The binder covers a mixed surface on a KTSC domain-containing protein from Pseudomonadota: a hydrophobic patch formed by helix, strand and loop residues, bordered by polar and charged side chains. All structures here are computed, and effects on binding are judged from those models rather than measured.

Target sequence: MDTAIATRPAIPLVTVESSQIAAIGHDAATNTLAVQFPSKTDRPGSVYHYANFTAADYAAFQAAESKGKHFIHQIKPFEEKYPFTRIS

Starting minibinder, 90 residues: QSFFSDSISDDILRLEIILSVAGRDAEAEEIDEVADMARDVLNDMIKKGISKEQRIEVRRMLMESMSREKHMSEEFRRKVIQLLDDFVNQ

Folding the sequences together gives this model.
Amino acid sequence: MDTAIATRPAIPLVTVESSQIAAIGHDAATNTLAVQFPSKTDRPGSVYHYANFTAADYAAFQAAESKGKHFIHQIKPFEEKYPFTRIS
Amino acid sequence: QSFFSDSISDDILRLEIILSVAGRDAEAEEIDEVADMARDVLNDMIKKGISKEQRIEVRRMLMESMSREKHMSEEFRRKVIQLLDDFVNQ
């Protein structure tokens, strides 16, 4: 019997046109936003998961003219509403 | 009419995200890399011809943004303050 190691579910990321955010994704079953940030090096940029991020919240983020502005003004300041974890 | 060109405004936003995400979570061994990312953006602004008055406003905005980052290390905070002082004074 294989002993399973706990793993986080992967959330597929889609590249966006932004100099501040590399990619975004959403898991509607868990209400989880994934955001990947740019990297200076050859390594992939950091990935964060934000909880309590509803499908309506994600639709607003996807529709934003500037993903960076939306993140800084509508997501990042609300750490109690959207608790977050650095995944990588 | 905006005080900053669109290109400079984009750079300010890059800096805000660098400081509030990477800078907030930087471990001791990551601090120099993250500071270098911030320095590169500041240098890009200089290459674009940002004025002294605009540099002063950028420093004010980033100092205010950084003051909201409760988890940022004092070491990294001091590095960024020095970068911003150099940016204004060159």
């Amino acid at each position: 019997m294989d002993t399973a190691i706990a793993t986080r579910p992967a959330i597929p990321l889609v590249t966006v046109e932004s100099s501040q955010i590399a990619a975004i994704g959403h898991d509607a079953a868990t209400n989880t936003l994934a955001v990947q940030f740019p990297s200076k090096t050859d390594r992939p940029g950091s990935v964060y998961h934000y909880a309590n991020f509803t499908a309506a919240d994600y639709a607003a983020f996807q529709a934003a003219e500037s993903k960076g502005k939306h993140f800084i003004h509508q997501i990042k300041p609300f750490e109690e509403k959207y608790p977050f974890t650095r995944i990588s | 009419q905006s005080f900053f060109s669109d290109s400079i405004s984009d750079d300010i936003l890059r800096l805000e995200i660098i400081l509030s995400v990477a800078g907030r979570d930087a471990e001791a061994e990551e601090i120099d890399e993250v500071a270098d990312m911030a320095r590169d953006v500041l240098n890009d602004m200089i290459k674009k011809g940002i004025s002294k008055e605009q540099r002063i406003e950028v420093r004010r905005m980033l100092m205010e943004s950084m003051s909201r980052e409760k988890h940022m290390s004092e070491e990294f905070r001091r590095k960024v303050i020095q970068l911003l002082d150099d940016f204004v004074n060159q």

The binder's first helix lays Leu13, Ile17 and Val21 across the patch, which includes target Phe37, Tyr48, Phe71 and Ile72. Binder Asp10 hydrogen-bonds to target Ser19 and Gln20, while binder Glu30, Asp40 and Glu69 form salt bridges with target Arg86, Lys40 and Lys76, respectively. Each step modifies the reference, the best design so far, and is compared with it. Changes carry forward only when a variant becomes the reference.

## Step 1

If arginine 14 to leucine and aspartate 40 to leucine go into the binder, is the complex more or less stable?

Prediction: Far less stable. In the reference, binder Arg14 rests against target Ser19 and Gln20, and binder Asp40 pairs with target Lys40. The variant cannot be placed reliably, perhaps because leucine offers these polar partners neither charge nor hydrogen bonds.

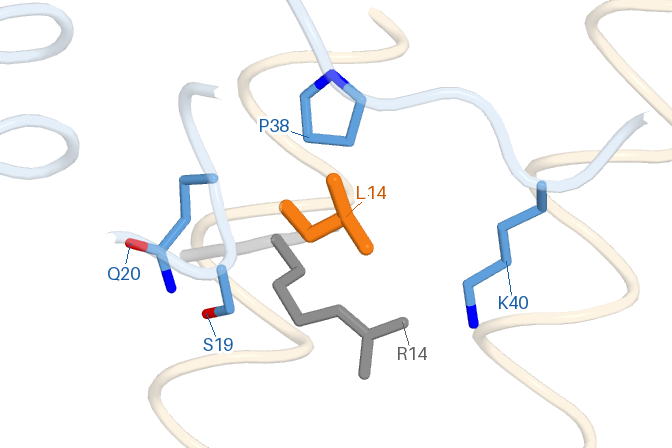
Arginine 14 to leucine, with the old side chain gray, the new one orange, and target Ser19, Gln20, Pro38 and Lys40 blue. Throughout, dashed lines are the polar contacts of just the one model drawn; a bond that most other predictions lack is treated as absent in the text.

## Step 2

Is binding preserved with valine 21 to leucine and glutamate 69 to aspartate?

Prediction: No, it is greatly reduced. Binder Leu21 keeps target Phe37 and Tyr48 but loses Phe71, and the binder shifts, suggesting that the longer side chain fits poorly. Binder Asp69 still pairs with target Lys76, but lies near the similarly charged target Glu79.

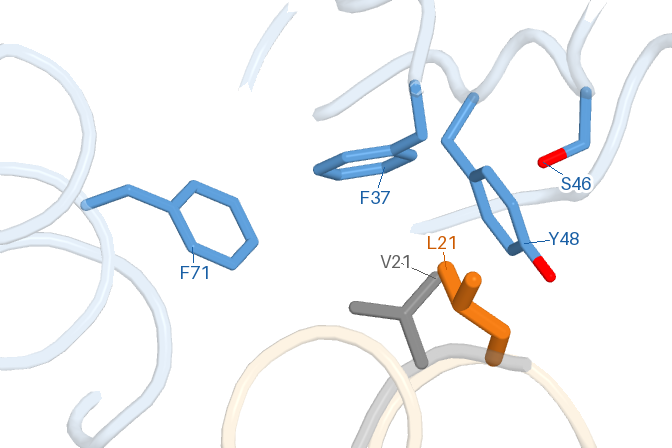
Valine 21 to leucine, with target Phe37, Tyr48 and Phe71.

## Step 3

Do glutamate 16 to arginine and glutamate 69 to lysine leave binding increased, decreased or unchanged?

Prediction: Sharply decreased. Binder Arg16 leans on target Ile72, which glutamate only grazes. Reversing the charge at binder position 69, however, removes the salt bridge to target Lys76, which may outweigh that gain. Binder Asp10 also loses its backbone hydrogen bond with target Gln20.

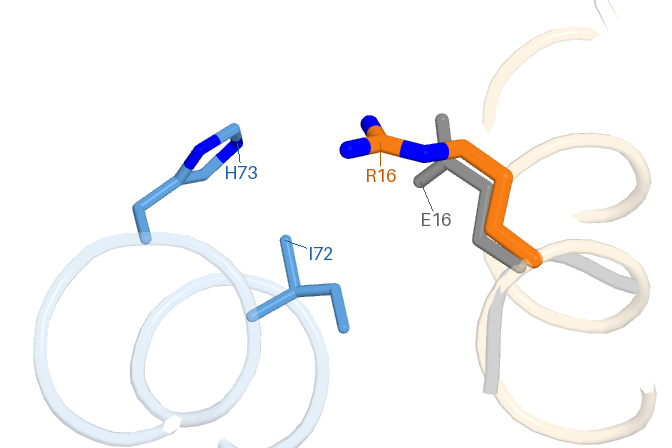
Glutamate 16 to arginine, with target Ile72 and His73.

## Step 4

What happens to binding with leucine 13 to asparagine and arginine 24 to proline?

Prediction: It gets much weaker. Binder Leu13 normally contacts target Gln20, Gly68, Lys69 and Ile72, and binder Arg24 touches target Phe84. No dependable arrangement emerges for the variant. Asparagine probably sacrifices hydrophobic packing, while proline may distort the first helix.

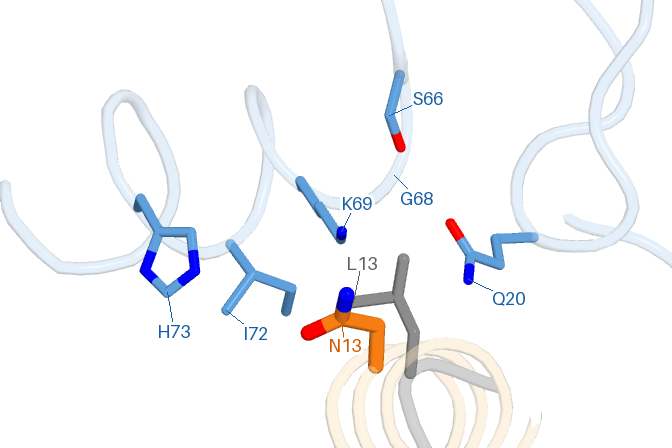
Leucine 13 to asparagine, with target Gln20, Gly68, Lys69 and Ile72.

## Step 5

With isoleucine 17 to glutamine and arginine 24 to isoleucine, is the complex more or less stable?

Prediction: Much less stable. Binder Ile17 sits against target Gln20, Phe37 and Ile72, a largely hydrophobic spot where an amide is probably costly to bury. Replacing binder Arg24 removes a positive charge near target Lys76, yet the variant has no trustworthy placement.

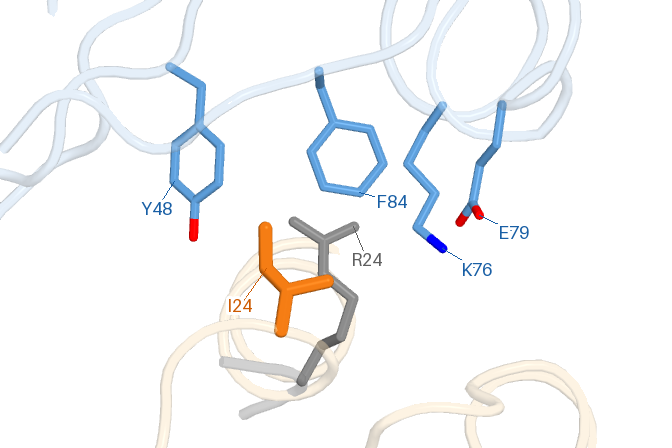
Arginine 24 to isoleucine, laid onto the reference pose, with target Tyr48, Lys76, Glu79 and Phe84.

## Step 6

Does binding hold up after serine 20 to glutamine and valine 21 to tryptophan?

Prediction: No, it falls steeply. In the reference, binder Ser20 touches target Lys76, and binder Val21 nestles among the target's aromatic rings. Both replacements are larger, so crowding may be why the model cannot settle on a position for the binder.

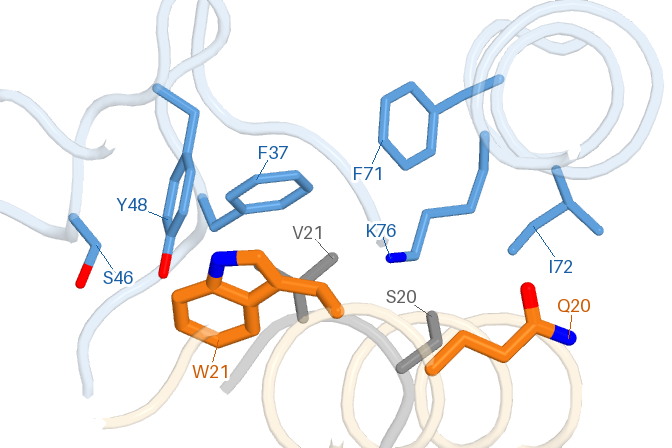
Valine 21 to tryptophan and serine 20 to glutamine, with target Phe37, Tyr48, Phe71 and Lys76.

## Step 7

Is binding increased, decreased or unchanged by arginine 14 to threonine and methionine 37 to arginine?

Prediction: Increased, and this variant becomes the reference. Binder Thr14 hydrogen-bonds to target Gln20, where arginine only makes packing contact. On the second helix, binder Arg37 keeps methionine's contact with target Lys40 and adds a hydrogen bond to the backbone of target Pro38. Either new bond could contribute.

Elsewhere, binder Ile17 reaches target Phe71 and binder His71 hydrogen-bonds to target Glu79. Target Tyr48 trades its hydrogen bond with binder Asp25 for a backbone one with binder Val21.

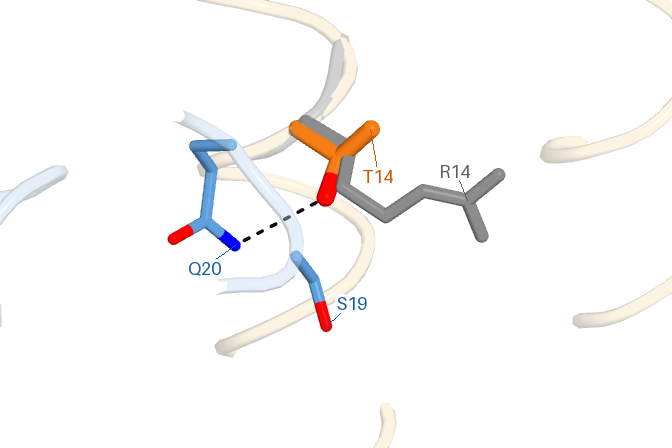
Arginine 14 to threonine, with target Ser19 and Gln20.

## Step 8

If the binder takes aspartate 10 to tyrosine and glutamate 16 to phenylalanine, is the complex more or less stable?

Prediction: Far less stable. Binder Tyr10 keeps the bond to target Ser19 and the backbone bond with Gln20, but replaces aspartate's other Gln20 hydrogen bond with packing. Binder Phe16 settles against target Ile72, while binder Glu33 loses a salt bridge to target Arg43. The added packing seems a poor exchange for polar contacts.

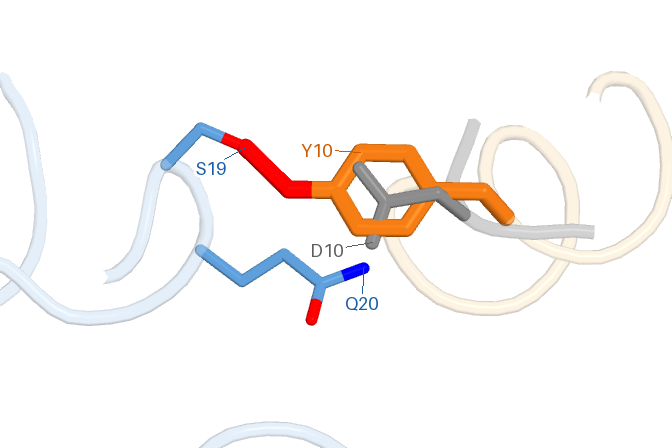
Aspartate 10 to tyrosine, with target Ser19 and Gln20.

## Step 9

Is binding preserved with valine 21 to alanine and alanine 28 to glutamate?

Prediction: No, it is reduced. Binder Ala21 retains target Phe37 and the backbone bond with Tyr48, but no longer packs against that tyrosine, so it probably underfills the site. Binder position 28 makes no lasting target contact in either form.

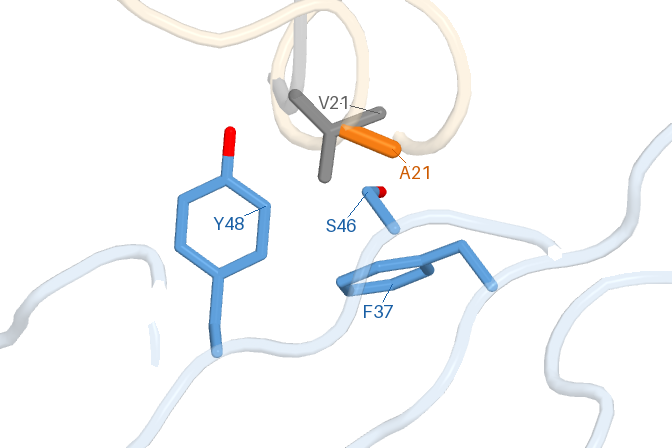
Valine 21 to alanine, with target Phe37, Ser46 and Tyr48.

## Step 10

Do isoleucine 17 to histidine and glutamate 30 to glutamine increase binding, decrease it or leave it unchanged?

Prediction: They decrease it greatly. Binder Ile17 contacts target Gln20, Phe37, Phe71 and Ile72 in the reference, and binder Glu30 pairs with target Arg86. The variant's placement is uncertain. A polar ring likely suits the patch badly, and neutral glutamine cannot form a salt bridge.

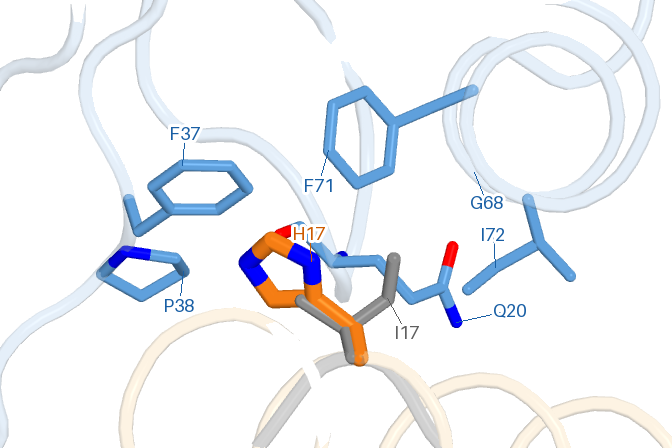
Isoleucine 17 to histidine, laid onto the reference pose, with target Gln20, Phe37, Phe71 and Ile72.

## Step 11

What happens to binding if we go with aspartate 10 to asparagine and leucine 13 to phenylalanine?

Prediction: It gets much weaker, and no reliable complex emerges. Binder position 10 loses the charged group that bonds to target Ser19 and Gln20. At binder position 13, a rigid ring may not fit where leucine lies against target Gly68 and Ile72.

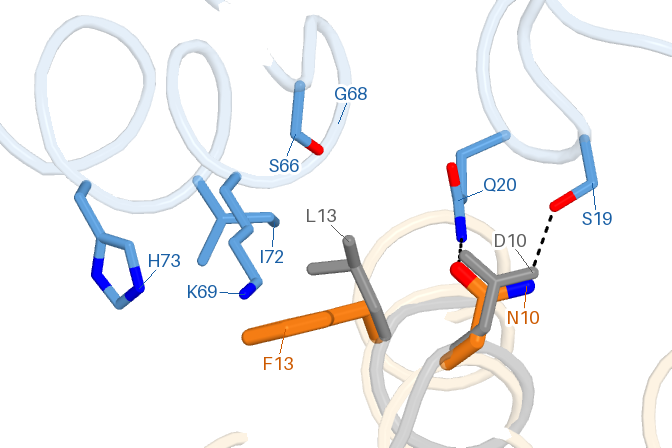
Leucine 13 to phenylalanine and aspartate 10 to asparagine, with target Ser19, Gln20, Gly68 and Ile72.

## Step 12

With glutamate 16 to valine and lysine 70 to histidine, is the complex more or less stable?

Prediction: About equally stable, so the reference stays. Binder Val16 makes fuller contact with target Ile72, and binder His70 gives up lysine's faint touch on target Glu79. As with arginine and phenylalanine at position 16, extra contact with Ile72 brings no evident gain, though accompanying changes could mask one.

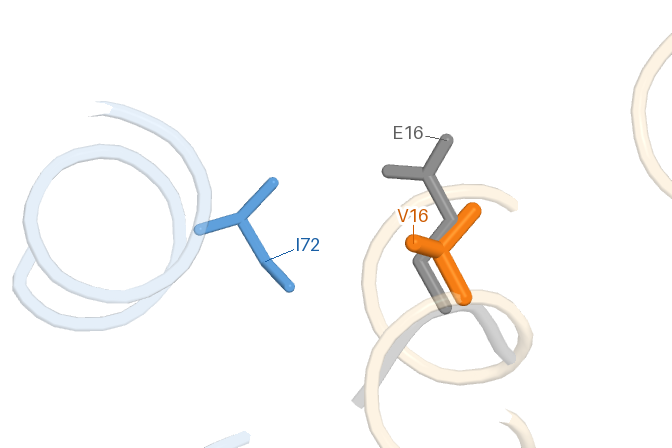
Glutamate 16 to valine, with target Ile72.

## Step 13

Is binding preserved with alanine 22 to aspartate and glutamine 82 to lysine?

Prediction: Preserved and improved, and both changes enter the reference. Binder Asp22 hydrogen-bonds to target Ser46, where alanine has no stable contact. Binder Ile17 also reaches target Gly68, and binder Asp25 regains its bond to target Tyr48. Position 82, on the binder's fourth helix, stays out of the interface, making the aspartate the likelier contributor, although it is not tested alone.

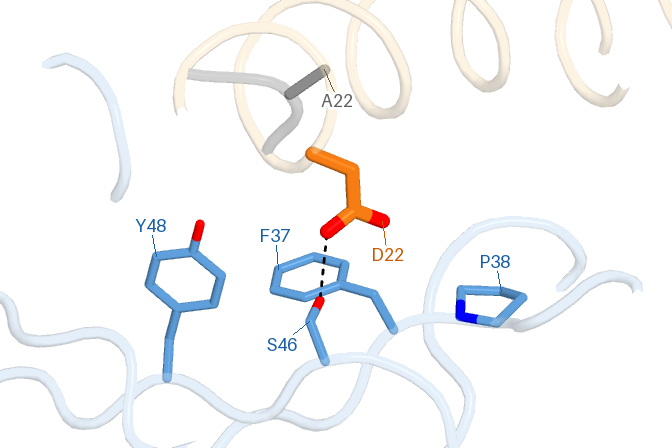
Alanine 22 to aspartate, with target Phe37, Pro38, Ser46 and Tyr48.

## Step 14

Is binding increased, decreased or unchanged by aspartate 25 to phenylalanine and arginine 37 to valine?

Prediction: Decreased. Binder Phe25 leaves target Tyr48 for Phe84, and binder Val37 touches target Lys40 without bonding to Pro38. Binder Asp22 loses target Ser46, and binder Glu30 switches from target Arg86 to Arg43. The lost hydrogen bonds plausibly outweigh the new aromatic contact.

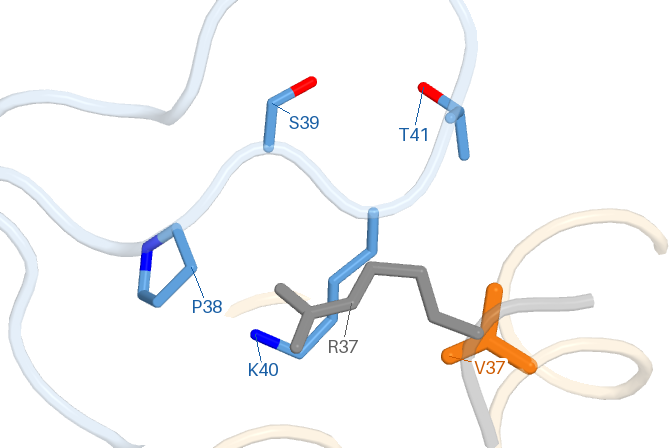
Arginine 37 to valine, with target Pro38, Ser39, Lys40 and Thr41.

## Step 15

What happens to binding with aspartate 25 to asparagine and arginine 37 to methionine?

Prediction: It gets weaker. Binder Asn25 does not hold aspartate's contact with target Tyr48 here, and binder Met37 keeps target Lys40 but not the Pro38 bond. Binder Asp22 and Asp40 also lose their links to target Ser46 and Lys40, suggesting a general loosening of the polar border.

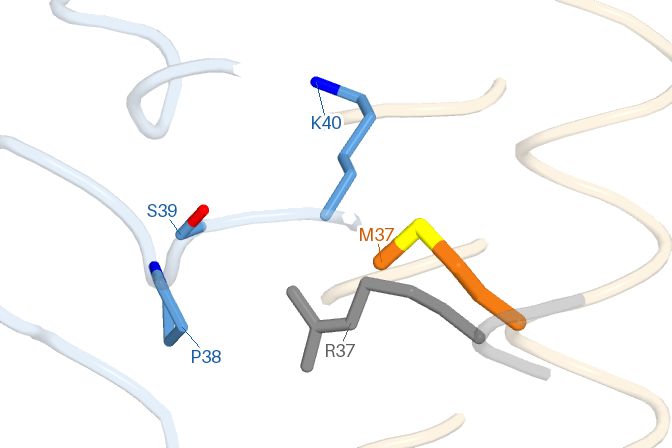
Arginine 37 to methionine, with target Pro38, Ser39 and Lys40.

## Step 16

If leucine 13 to threonine and glutamate 69 to lysine go in, is the complex more or less stable?

Prediction: Far less stable. Binder Thr13 keeps target Gln20 and Lys69 but appears too short to reach Gly68 and Ile72. Binder Lys69 again forfeits the salt bridge to target Lys76, and binder Asp10 loses hydrogen bonds to target Ser19 and Gln20.

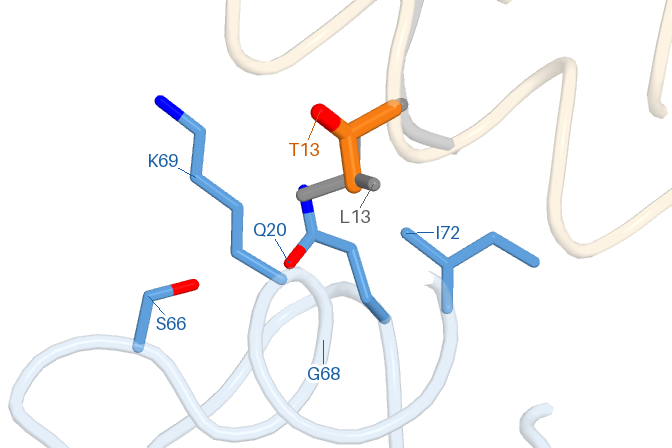
Leucine 13 to threonine, with target Gln20, Gly68, Lys69 and Ile72.

## Step 17

Does binding hold up with glutamate 33 to lysine and arginine 37 to proline?

Prediction: No, it is reduced. Binder Glu33 touches target Thr41 and pairs with Arg43, whereas lysine puts a like charge beside that arginine. Binder Pro37 still meets target Lys40, but loses the Pro38 bond and may strain the second helix.

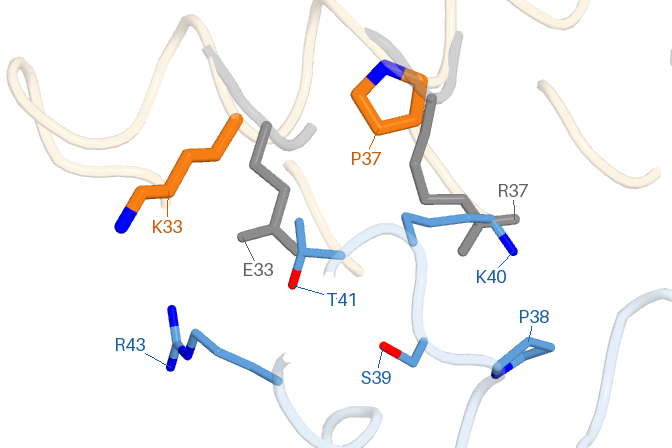
Arginine 37 to proline and glutamate 33 to lysine, with target Pro38, Lys40, Thr41 and Arg43.

## Step 18

Do isoleucine 17 to leucine and valine 21 to tryptophan leave binding increased, decreased or unchanged?

Prediction: Strongly decreased. Both binder positions lose target Phe37, and Trp21 also loses target Phe71, resting only on Tyr48. Hydrogen bonds from binder Asp10 and Asp22 disappear too. Both replacements are hydrophobic, which points to shape as the problem.

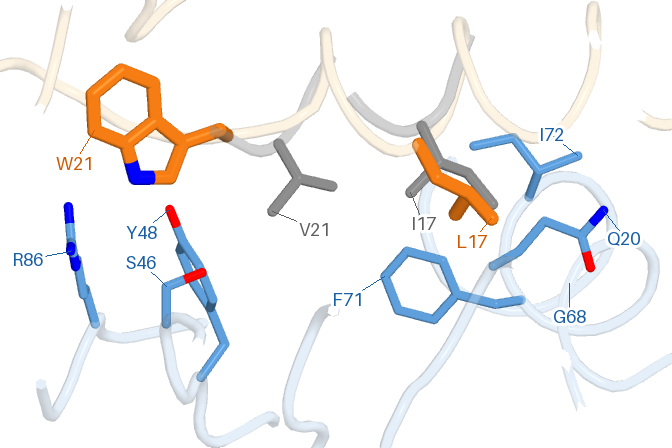
Isoleucine 17 to leucine and valine 21 to tryptophan, with target Gln20, Tyr48, Phe71 and Ile72.

## Step 19

What happens to binding if we go with aspartate 25 to asparagine and isoleucine 46 to leucine?

Prediction: It improves, and both changes are kept. Binder Asn25 preserves aspartate's hydrogen bond and packing with target Tyr48 and also touches Phe84. Binder Asp22 gains a bond to target Tyr48, although binder Arg37 loses its bond to target Pro38. Binder position 46 has no steady target contact before or after, so contacts cannot explain any part it plays. The same asparagine fares worse in step 15, suggesting that the accompanying change matters.

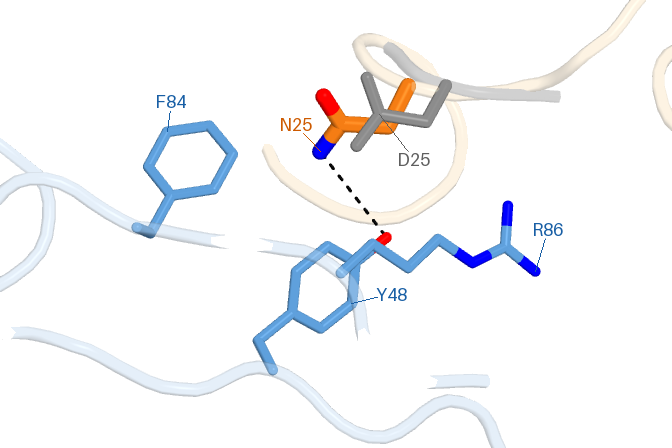
Aspartate 25 to asparagine, with target Tyr48, Phe84 and Arg86.

## Which design comes out best?

The step 19 variant is the best overall, predicted to bind far better than the start. It carries arginine 14 to threonine, alanine 22 to aspartate, aspartate 25 to asparagine, methionine 37 to arginine, isoleucine 46 to leucine and glutamine 82 to lysine.

Final sequence: QSFFSDSISDDILTLEIILSVDGRNAEAEEIDEVADRARDVLNDMLKKGISKEQRIEVRRMLMESMSREKHMSEEFRRKVIKLLDDFVNQ

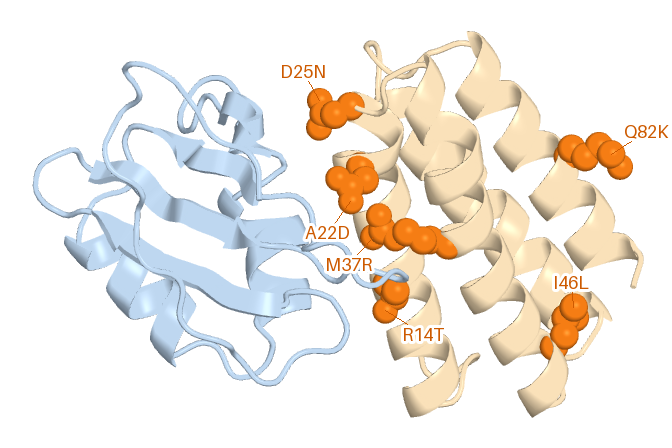
The whole final complex, with the target pale blue, the binder pale orange and side chains that differ from the start as orange spheres.

## What does this target want from a binder?

The predictions favor a closely fitted aliphatic stripe on the first helix: binder Leu13, Ile17 and Val21 against target Phe37, Tyr48, Gly68, Phe71 and Ile72. Around it they favor compact hydrogen-bonding side chains, with binder Asp10 and Thr14 facing the target's Ser19 and Gln20 loop, and binder Asp22 and Asn25 at target Ser46 and Tyr48.

Farther out, the favored design sets acidic binder Glu30, Glu33, Asp40 and Glu69 opposite target Arg86, Arg43, Lys40 and Lys76, respectively. It also keeps arginine at binder position 37, since every variant replacing it fares worse.

Because the changes come in pairs, each individual preference is an inference. With that caution, the predictions argue against making the stripe bulkier, smaller or more polar, removing or reversing those acidic charges, replacing binder Asp10, or putting proline into the contacting helices.